# Tuning a minibinder against a GGDEF domain-containing protein

The target is a GGDEF domain-containing protein from Pseudomonadota.

Target sequence: MIEIKGFNDFPISQDELTGLADRAALEEHLDSLCGSYAQSDFDDRLQFAILCIDLDGFRNFNDQYGRAEGDTLLKLVADRLQSCLRKNDVVYRMGGDEFAIVLLQVTPNEVASVADRIIGSVSQPYDLGGAQPVAISVTIGAALAPRDGDTPESLLWCGDAALYIAKKAGKGVYRRYSERRSS

Starting binder: LLEEYLEAMELYIDYVEIFISDINDPEVSGETRAIARRMLKELLKGMVKATESFIRKMEEEMRRRGQ

Modelled complex:
Amino acid sequence: MIEIKGFNDFPISQDELTGLADRAALEEHLDSLCGSYAQSDFDDRLQFAILCIDLDGFRNFNDQYGRAEGDTLLKLVADRLQSCLRKNDVVYRMGGDEFAIVLLQVTPNEVASVADRIIGSVSQPYDLGGAQPVAISVTIGAALAPRDGDTPESLLWCGDAALYIAKKAGKGVYRRYSERRSS
Amino acid sequence: LLEEYLEAMELYIDYVEIFISDINDPEVSGETRAIARRMLKELLKGMVKATESFIRKMEEEMRRRGQ
Repeated sequence: MIEIKGFNDFPISQDELTGLADRAALEEHLDSLCGSYAQSDFDDRLQFAILCIDLDGFRNFNDQYGRAEGDTLLKLVADRLQSCLRKNDVVYRMGGDEFAIVLLQVTPNEVASVADRIIGSVSQPYDLGGAQPVAISVTIGAALAPRDGDTPESLLWCGDAALYIAKKAGKGVYRRYSERRSS
Repeated sequence: LLEEYLEAMELYIDYVEIFISDINDPEVSGETRAIARRMLKELLKGMVKATESFIRKMEEEMRRRGQ
């Protein structure tokens, strides 16, 4: 019998450019987590979060600097994302300029703190060997399980919805999927 | 059971309003409009599934009590 924690036991499907886990690995991890939380719906303190992360203006960056520099930037962003996280937190590359992070056993305030740290770190200048450093920002949308959703599909949708709102707010910011509107 | 359903629907309605507003806004880019349309489509699918699940659970509960 094999004891399974998605990223611990066997090779997780990986993005070749960055070495991060990929979308398939994220979906497997979320499925495993949602299954575990299905039996503890009365304990609101046991939450995990999904952060959906987009680089702002990455297409324009590639148009200006070329794909090779874009690939280098993605690797440097991946490194910075990992440096903002604890040992057991996992960073995923979803494709293109999209990343995701799973945070275990977190409160909304802790999610906001991590998101702010990521935005601050990723927005620092990058040295790509050119005449001047370059900068790029990230926008983050987050969802908390189980309160926002209890399946991989619903959680990813909630994170993407929060990300959509963050982009409307001007980009370079963090938003969490609202559990409920104030009226 | 009912309270969970109603909470989910309130949030869904909030997002429906946001996506529809953007879809109809002439100042919104074609790319953003396409994203809003995709997100709204998935939201509506989720609303149907949540409503079907709620109805099924309510019918099972009524049968157990009315048995």

All structures and binding effects here are computed predictions, not measurements.

## The binder's tail and helical face

The binder's G66 has no lasting contact with the target. If the starting design acquires G66->N, which way does predicted binding move? Probably nowhere. N66 also stays free, although binder E31 gains a salt bridge with target R59. The starting design remains the running best.

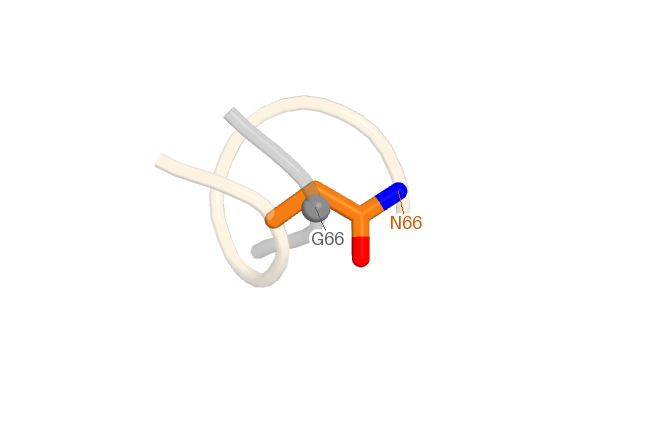
G66->N, with the old binder overlaid on the new pose, the old residue gray and the new orange; target residues, blue elsewhere, are too distant to draw. Throughout, dashed lines are the polar contacts of just the one model drawn; the discussion ignores those that don't recur across predictions.

Binder D22 hydrogen-bonds to target Y164 and forms a salt bridge with K168, while binder L43 rests against target W157. Does D22->S/L43->Y raise predicted binding? No, it lowers it sharply. The variant cannot be placed reliably on the target. Losing the aspartate's polar contacts, crowding W157 with tyrosine, or both could be responsible.

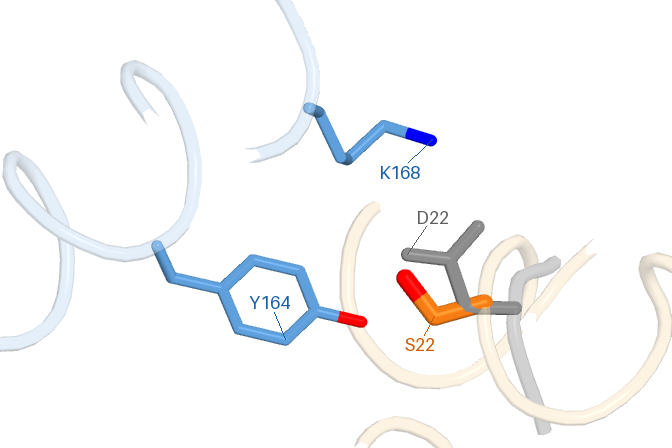
D22->S, overlaid on the earlier pose beside target Y164 and K168.

Binder L11 lies against target Y177 and R180. Does L11->I favor predicted binding or disfavor it? Neither, it seems. Isoleucine loses R180 but keeps Y177, perhaps enough for a similarly hydrophobic side chain.

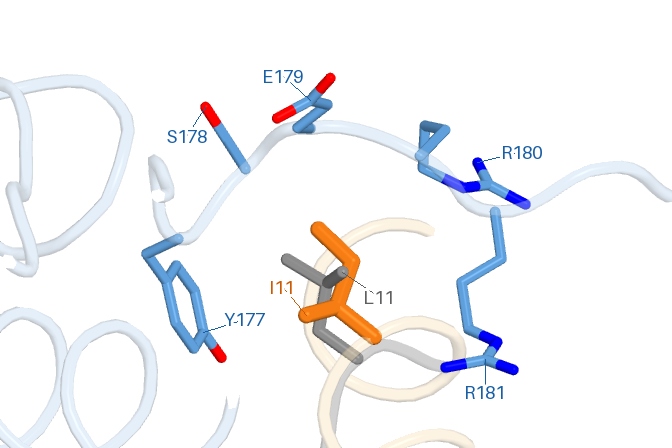
L11->I beside target Y177 and R180.

## Around the target's W157

Binder G46 makes no consistent target contact. How does G46->L rate for binding? Highly beneficial, the prediction says, and this variant becomes the running best. L46 settles against target E153, S154 and W157. Elsewhere, binder Y12 now meets W157 and binder K49 forms a salt bridge with E153. Leucine probably covers surface that glycine leaves bare, and its greater helix propensity may steady the second helix.

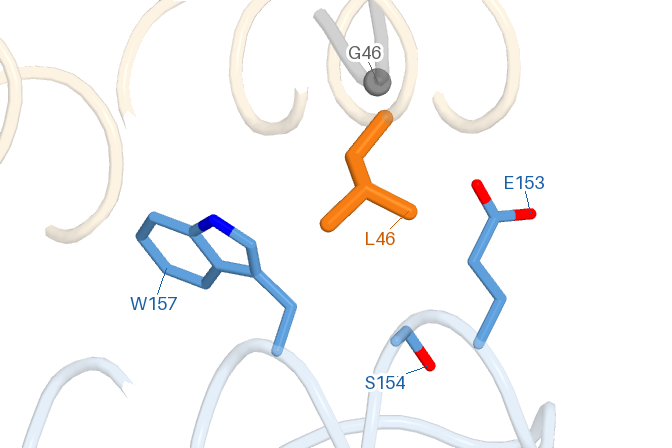
G46->L with target E153, S154 and W157.

Binder Y12 now leans on target W157, whereas binder D14 has no regular partner. With Y12->Q/D14->Q, where would modelled binding go? It most likely stays flat. Q12 only grazes target Y177, Q14 brushes target R180, and binder Y15 gains a hydrogen bond to Y177's backbone. The lost aromatic contact may be dispensable, or offset by that bond.

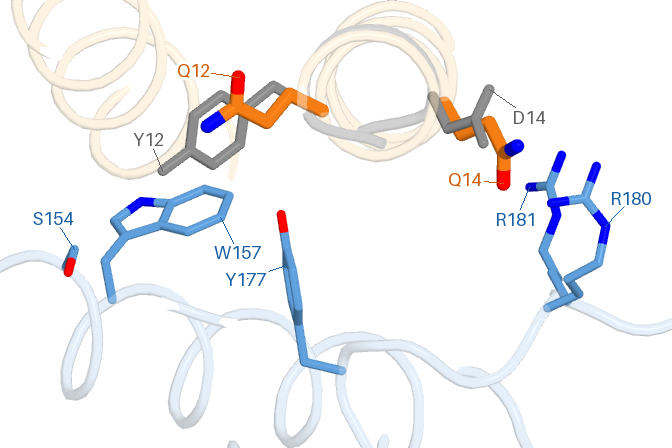
Y12->Q/D14->Q near target W157, Y177 and R180.

Binder A8 does not engage the target, while binder L43 touches its W157. Does A8->R/L43->G raise predicted binding? It does, and both mutations join G46->L in the running best.

R8 hydrogen-bonds to the backbone of target P146 and R147 and forms a salt bridge with D150. G43 hardly reaches W157. Binder Y15 trades W157 for a hydrogen bond to target Y177's backbone, binder F19 gains target A161, and binder M39 loses target Y164. Either the new polar contacts or the extra room beside W157 could explain the gain; this variant cannot separate them.

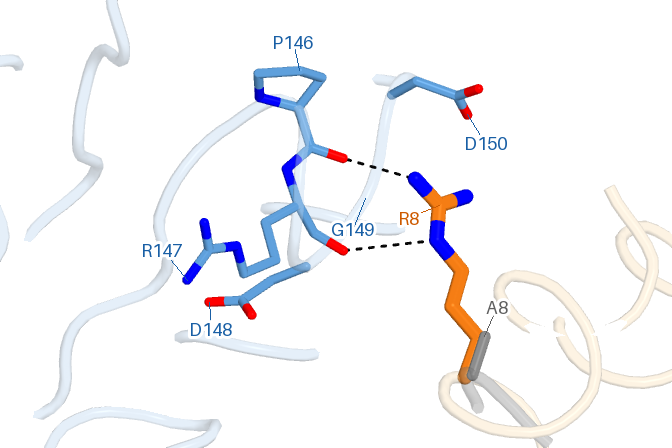
A8->R beside the target loop from P146 to D150.

## Charged side chains and the P146–D150 loop

Binder K49 pairs with target E153. Is K49->E expected to favor binding or disfavor it? Apparently neither. The salt bridge disappears, as do binder Y15's hydrogen bond and binder I18's contact with target K168. Binder E4 meanwhile meets target F42 and R45, though it also nears the like-charged D150. Gains and losses may cancel.

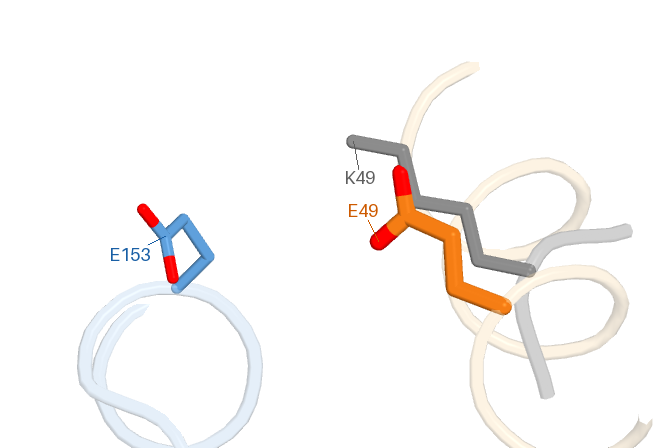
K49->E beside target E153.

Binder R8 holds target P146, R147 and D150. How does R8->K rate for predicted binding? Neutral, most likely. Lysine keeps the charge but maintains none of those contacts, suggesting that arginine's network contributes less than its appearance implies.

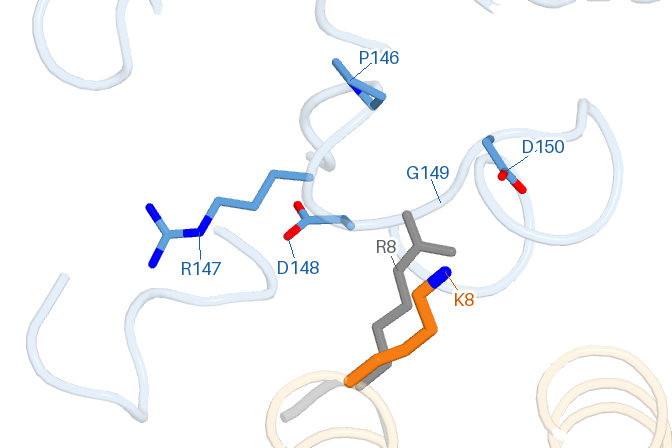
R8->K with target P146, R147 and D150.

Binder E10 has no stable partner on the target. Should the running best acquire E10->R, how would computed binding shift? Hardly at all. R10 finds no partner either, which probably explains why reversing the charge is tolerated. Binder R8 loses its hydrogen bond to target R147.

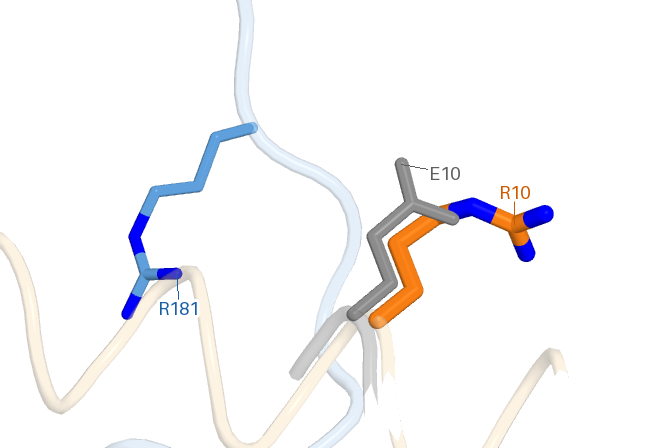
E10->R near target R181.

Binder R8 and K49 form salt bridges with target D150 and E153, respectively. Does R8->M/K49->I raise predicted binding? It doesn't; binding is flat. Neither hydrophobic replacement stays in contact with the target. Both bridges seem expendable, perhaps because water competes well for these charges.

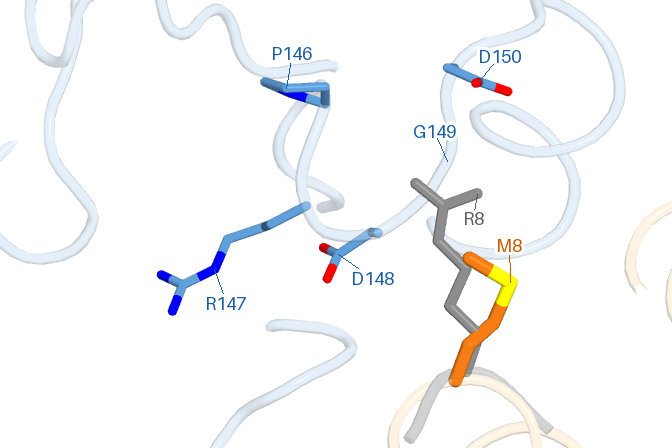
R8->M beside target residues P146 to D150.

## The surface between W157 and Y177

Binder Y12 touches target W157, while binder Y15 nestles against target A161, I165 and Y177 and hydrogen-bonds to Y177's backbone. Does Y12->V/Y15->I favor modelled binding or disfavor it? It disfavors it, so both tyrosines stay. V12 still reaches W157. I15 touches W157, I165 and Y177 but loses A161 and the hydrogen bond. Since position 12 tolerates glutamine in an earlier variant, losing Y15's ring and hydroxyl is the likelier cause, though it is not tested alone.

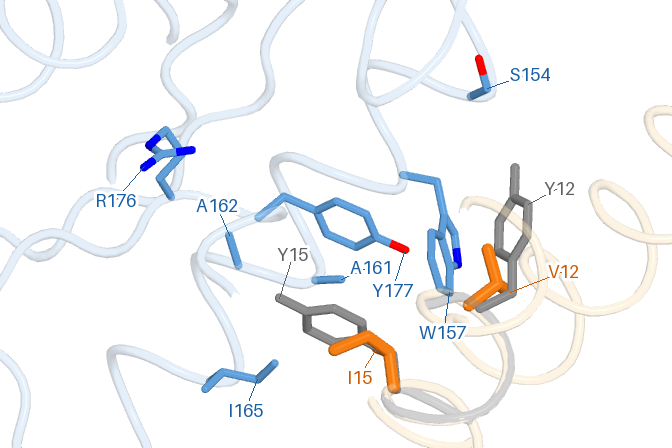
Y12->V/Y15->I among target W157, A161, I165 and Y177.

Binder L11 now sits against target Y177 and S178, and binder R56 has no persistent contact. How does L11->G/R56->E rate for predicted binding? Probably neutral. E56 remains free, the binder's backbone at G11 and Y12 hydrogen-bonds to Y177, and binder Y15 regains target W157. These contacts may make up for the missing leucine.

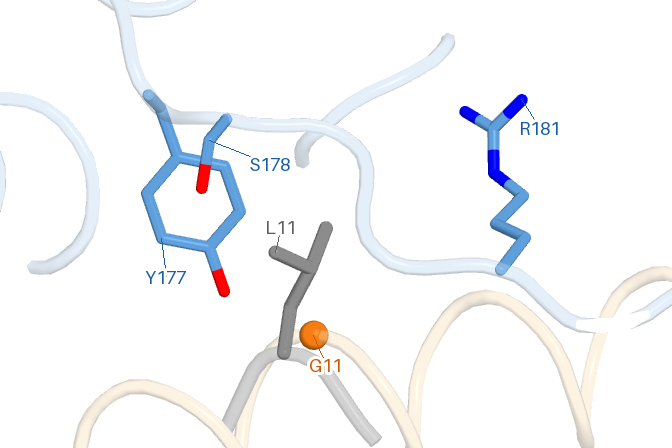
L11->G beside target Y177 and S178.

Binder G43 only skims target W157. If the running best takes on G43->M, which way does predicted binding move? Downward, most likely, so glycine stays. M43 and binder Y15 both press against W157, but binder F19 loses target A161. This partly reverses the rearrangement seen with A8->R/L43->G, suggesting that bulk at 43 keeps neighboring side chains from seating well, even as it adds a contact of its own.

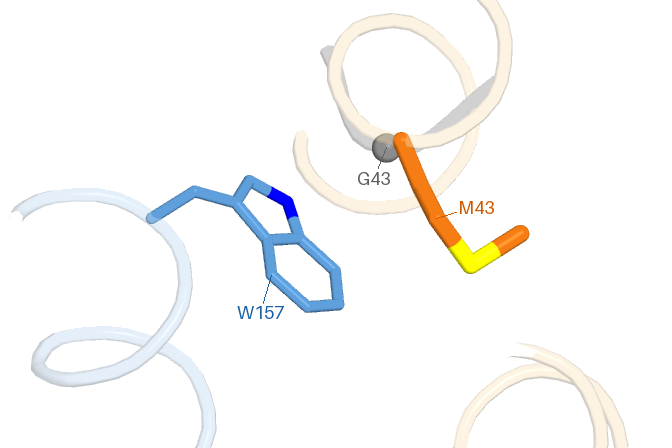
G43->M beside target W157.

## The edges of the interface

Binder E42 makes glancing contact with target W157. Does E42->K raise computed binding? No, it stays level. Lysine lies against the tryptophan, but the added contact is apparently worth little.

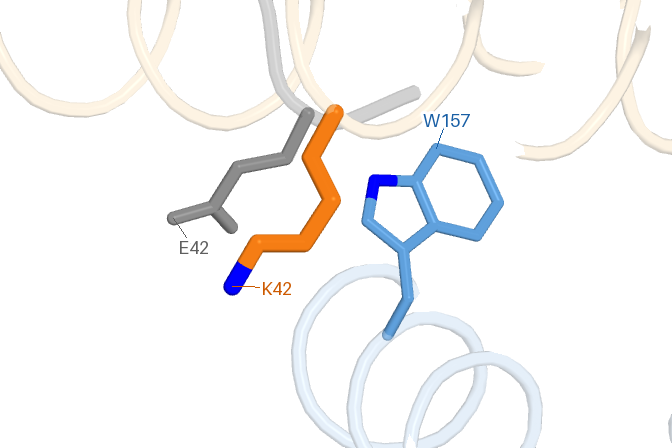
E42->K beside target W157.

Binder R8 reaches target D150 and the backbone of P146 and R147. Does R8->T help predicted binding or hurt it? Neither, it seems. The shorter threonine keeps no hold on the loop. With lysine and methionine also tolerated, L43->G looks the likelier source of the earlier paired gain.

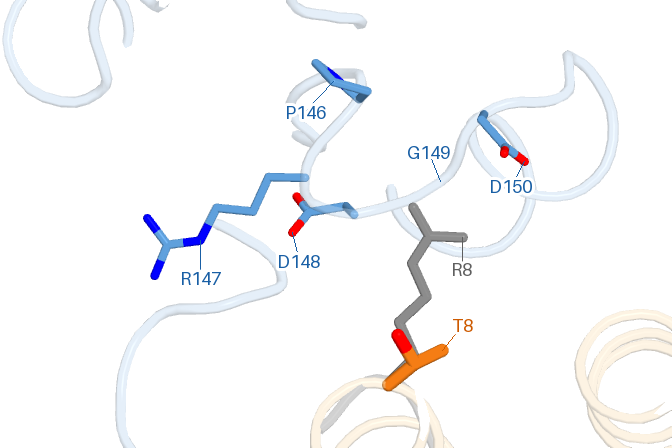
R8->T with target P146, R147 and D150.

In the running best, binder E31 pairs with target R59 and binder T32 touches target Y164. How does E31->Y/T32->L rate for modelled binding? Neutral, most likely. Y31 hydrogen-bonds to target K167 instead, and L32 keeps Y164. Packing against target K168 passes from binder I18 to D22, and binder R8 loses its bond to target R147. The exchanges appear roughly even.

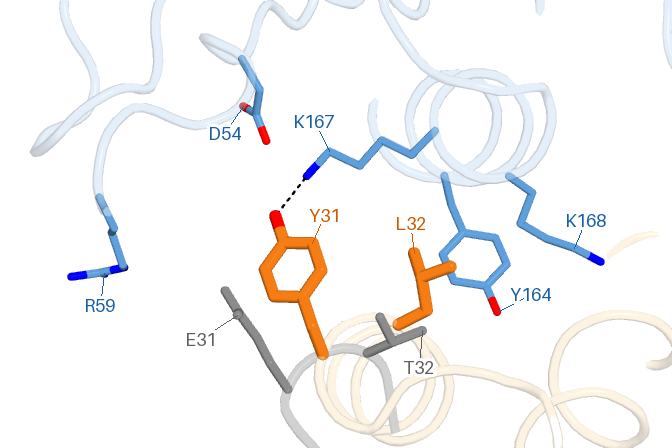
E31->Y/T32->L near target R59, Y164, K167 and K168.

Binder L11 rests on target Y177 and S178. Where would L11->E take predicted binding? Probably nowhere. Glutamate still touches Y177, and its approach to the negatively charged target D148 carries no evident net cost. Alongside isoleucine and glycine, it points to a permissive position.

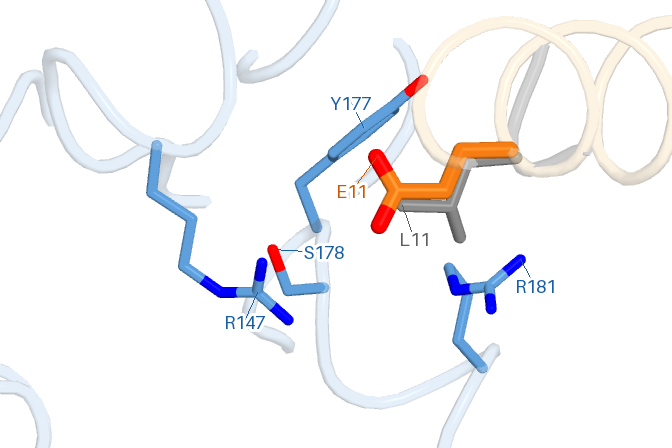
L11->E near target R147, Y177 and S178.

## The whole interface

The best design carries A8->R/L43->G/G46->L. It has a confidently modelled interface and is predicted to bind far better than the start.

Final binder: LLEEYLERMELYIDYVEIFISDINDPEVSGETRAIARRMLKEGLKLMVKATESFIRKMEEEMRRRGQ

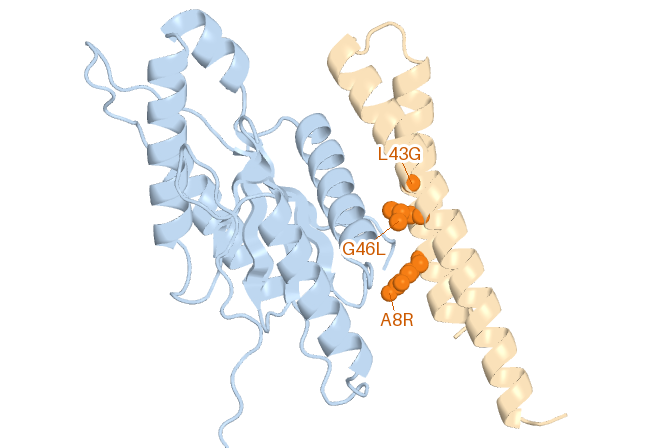
The final complex, with the target pale blue, the binder pale orange and the side chains that differ from the start as orange spheres.

The predictions favor a close fit around target W157. On the binder, that means a hydrophobic side chain at 46, where leucine gives the clearest gain, and apparently very little bulk at 43. They also seem to favor tyrosine at 15, spanning target A161, I165 and Y177.

Binder I18, F19, I35, A36 and M39 supply hydrophobic packing along the target helix from W157 to K168, though no variant tests them. Binder D22 adds an acidic partner for target Y164 and K168 and is prudent to keep, even though its contribution is never isolated.

Binder positions 8, 11, 31, 42 and 49 tolerate quite different side chains, and the peripheral salt bridges appear to add little predicted affinity. The changes the predictions discourage are enlarging position 43, especially while also removing D22, and replacing Y12 and Y15 together with smaller aliphatic residues.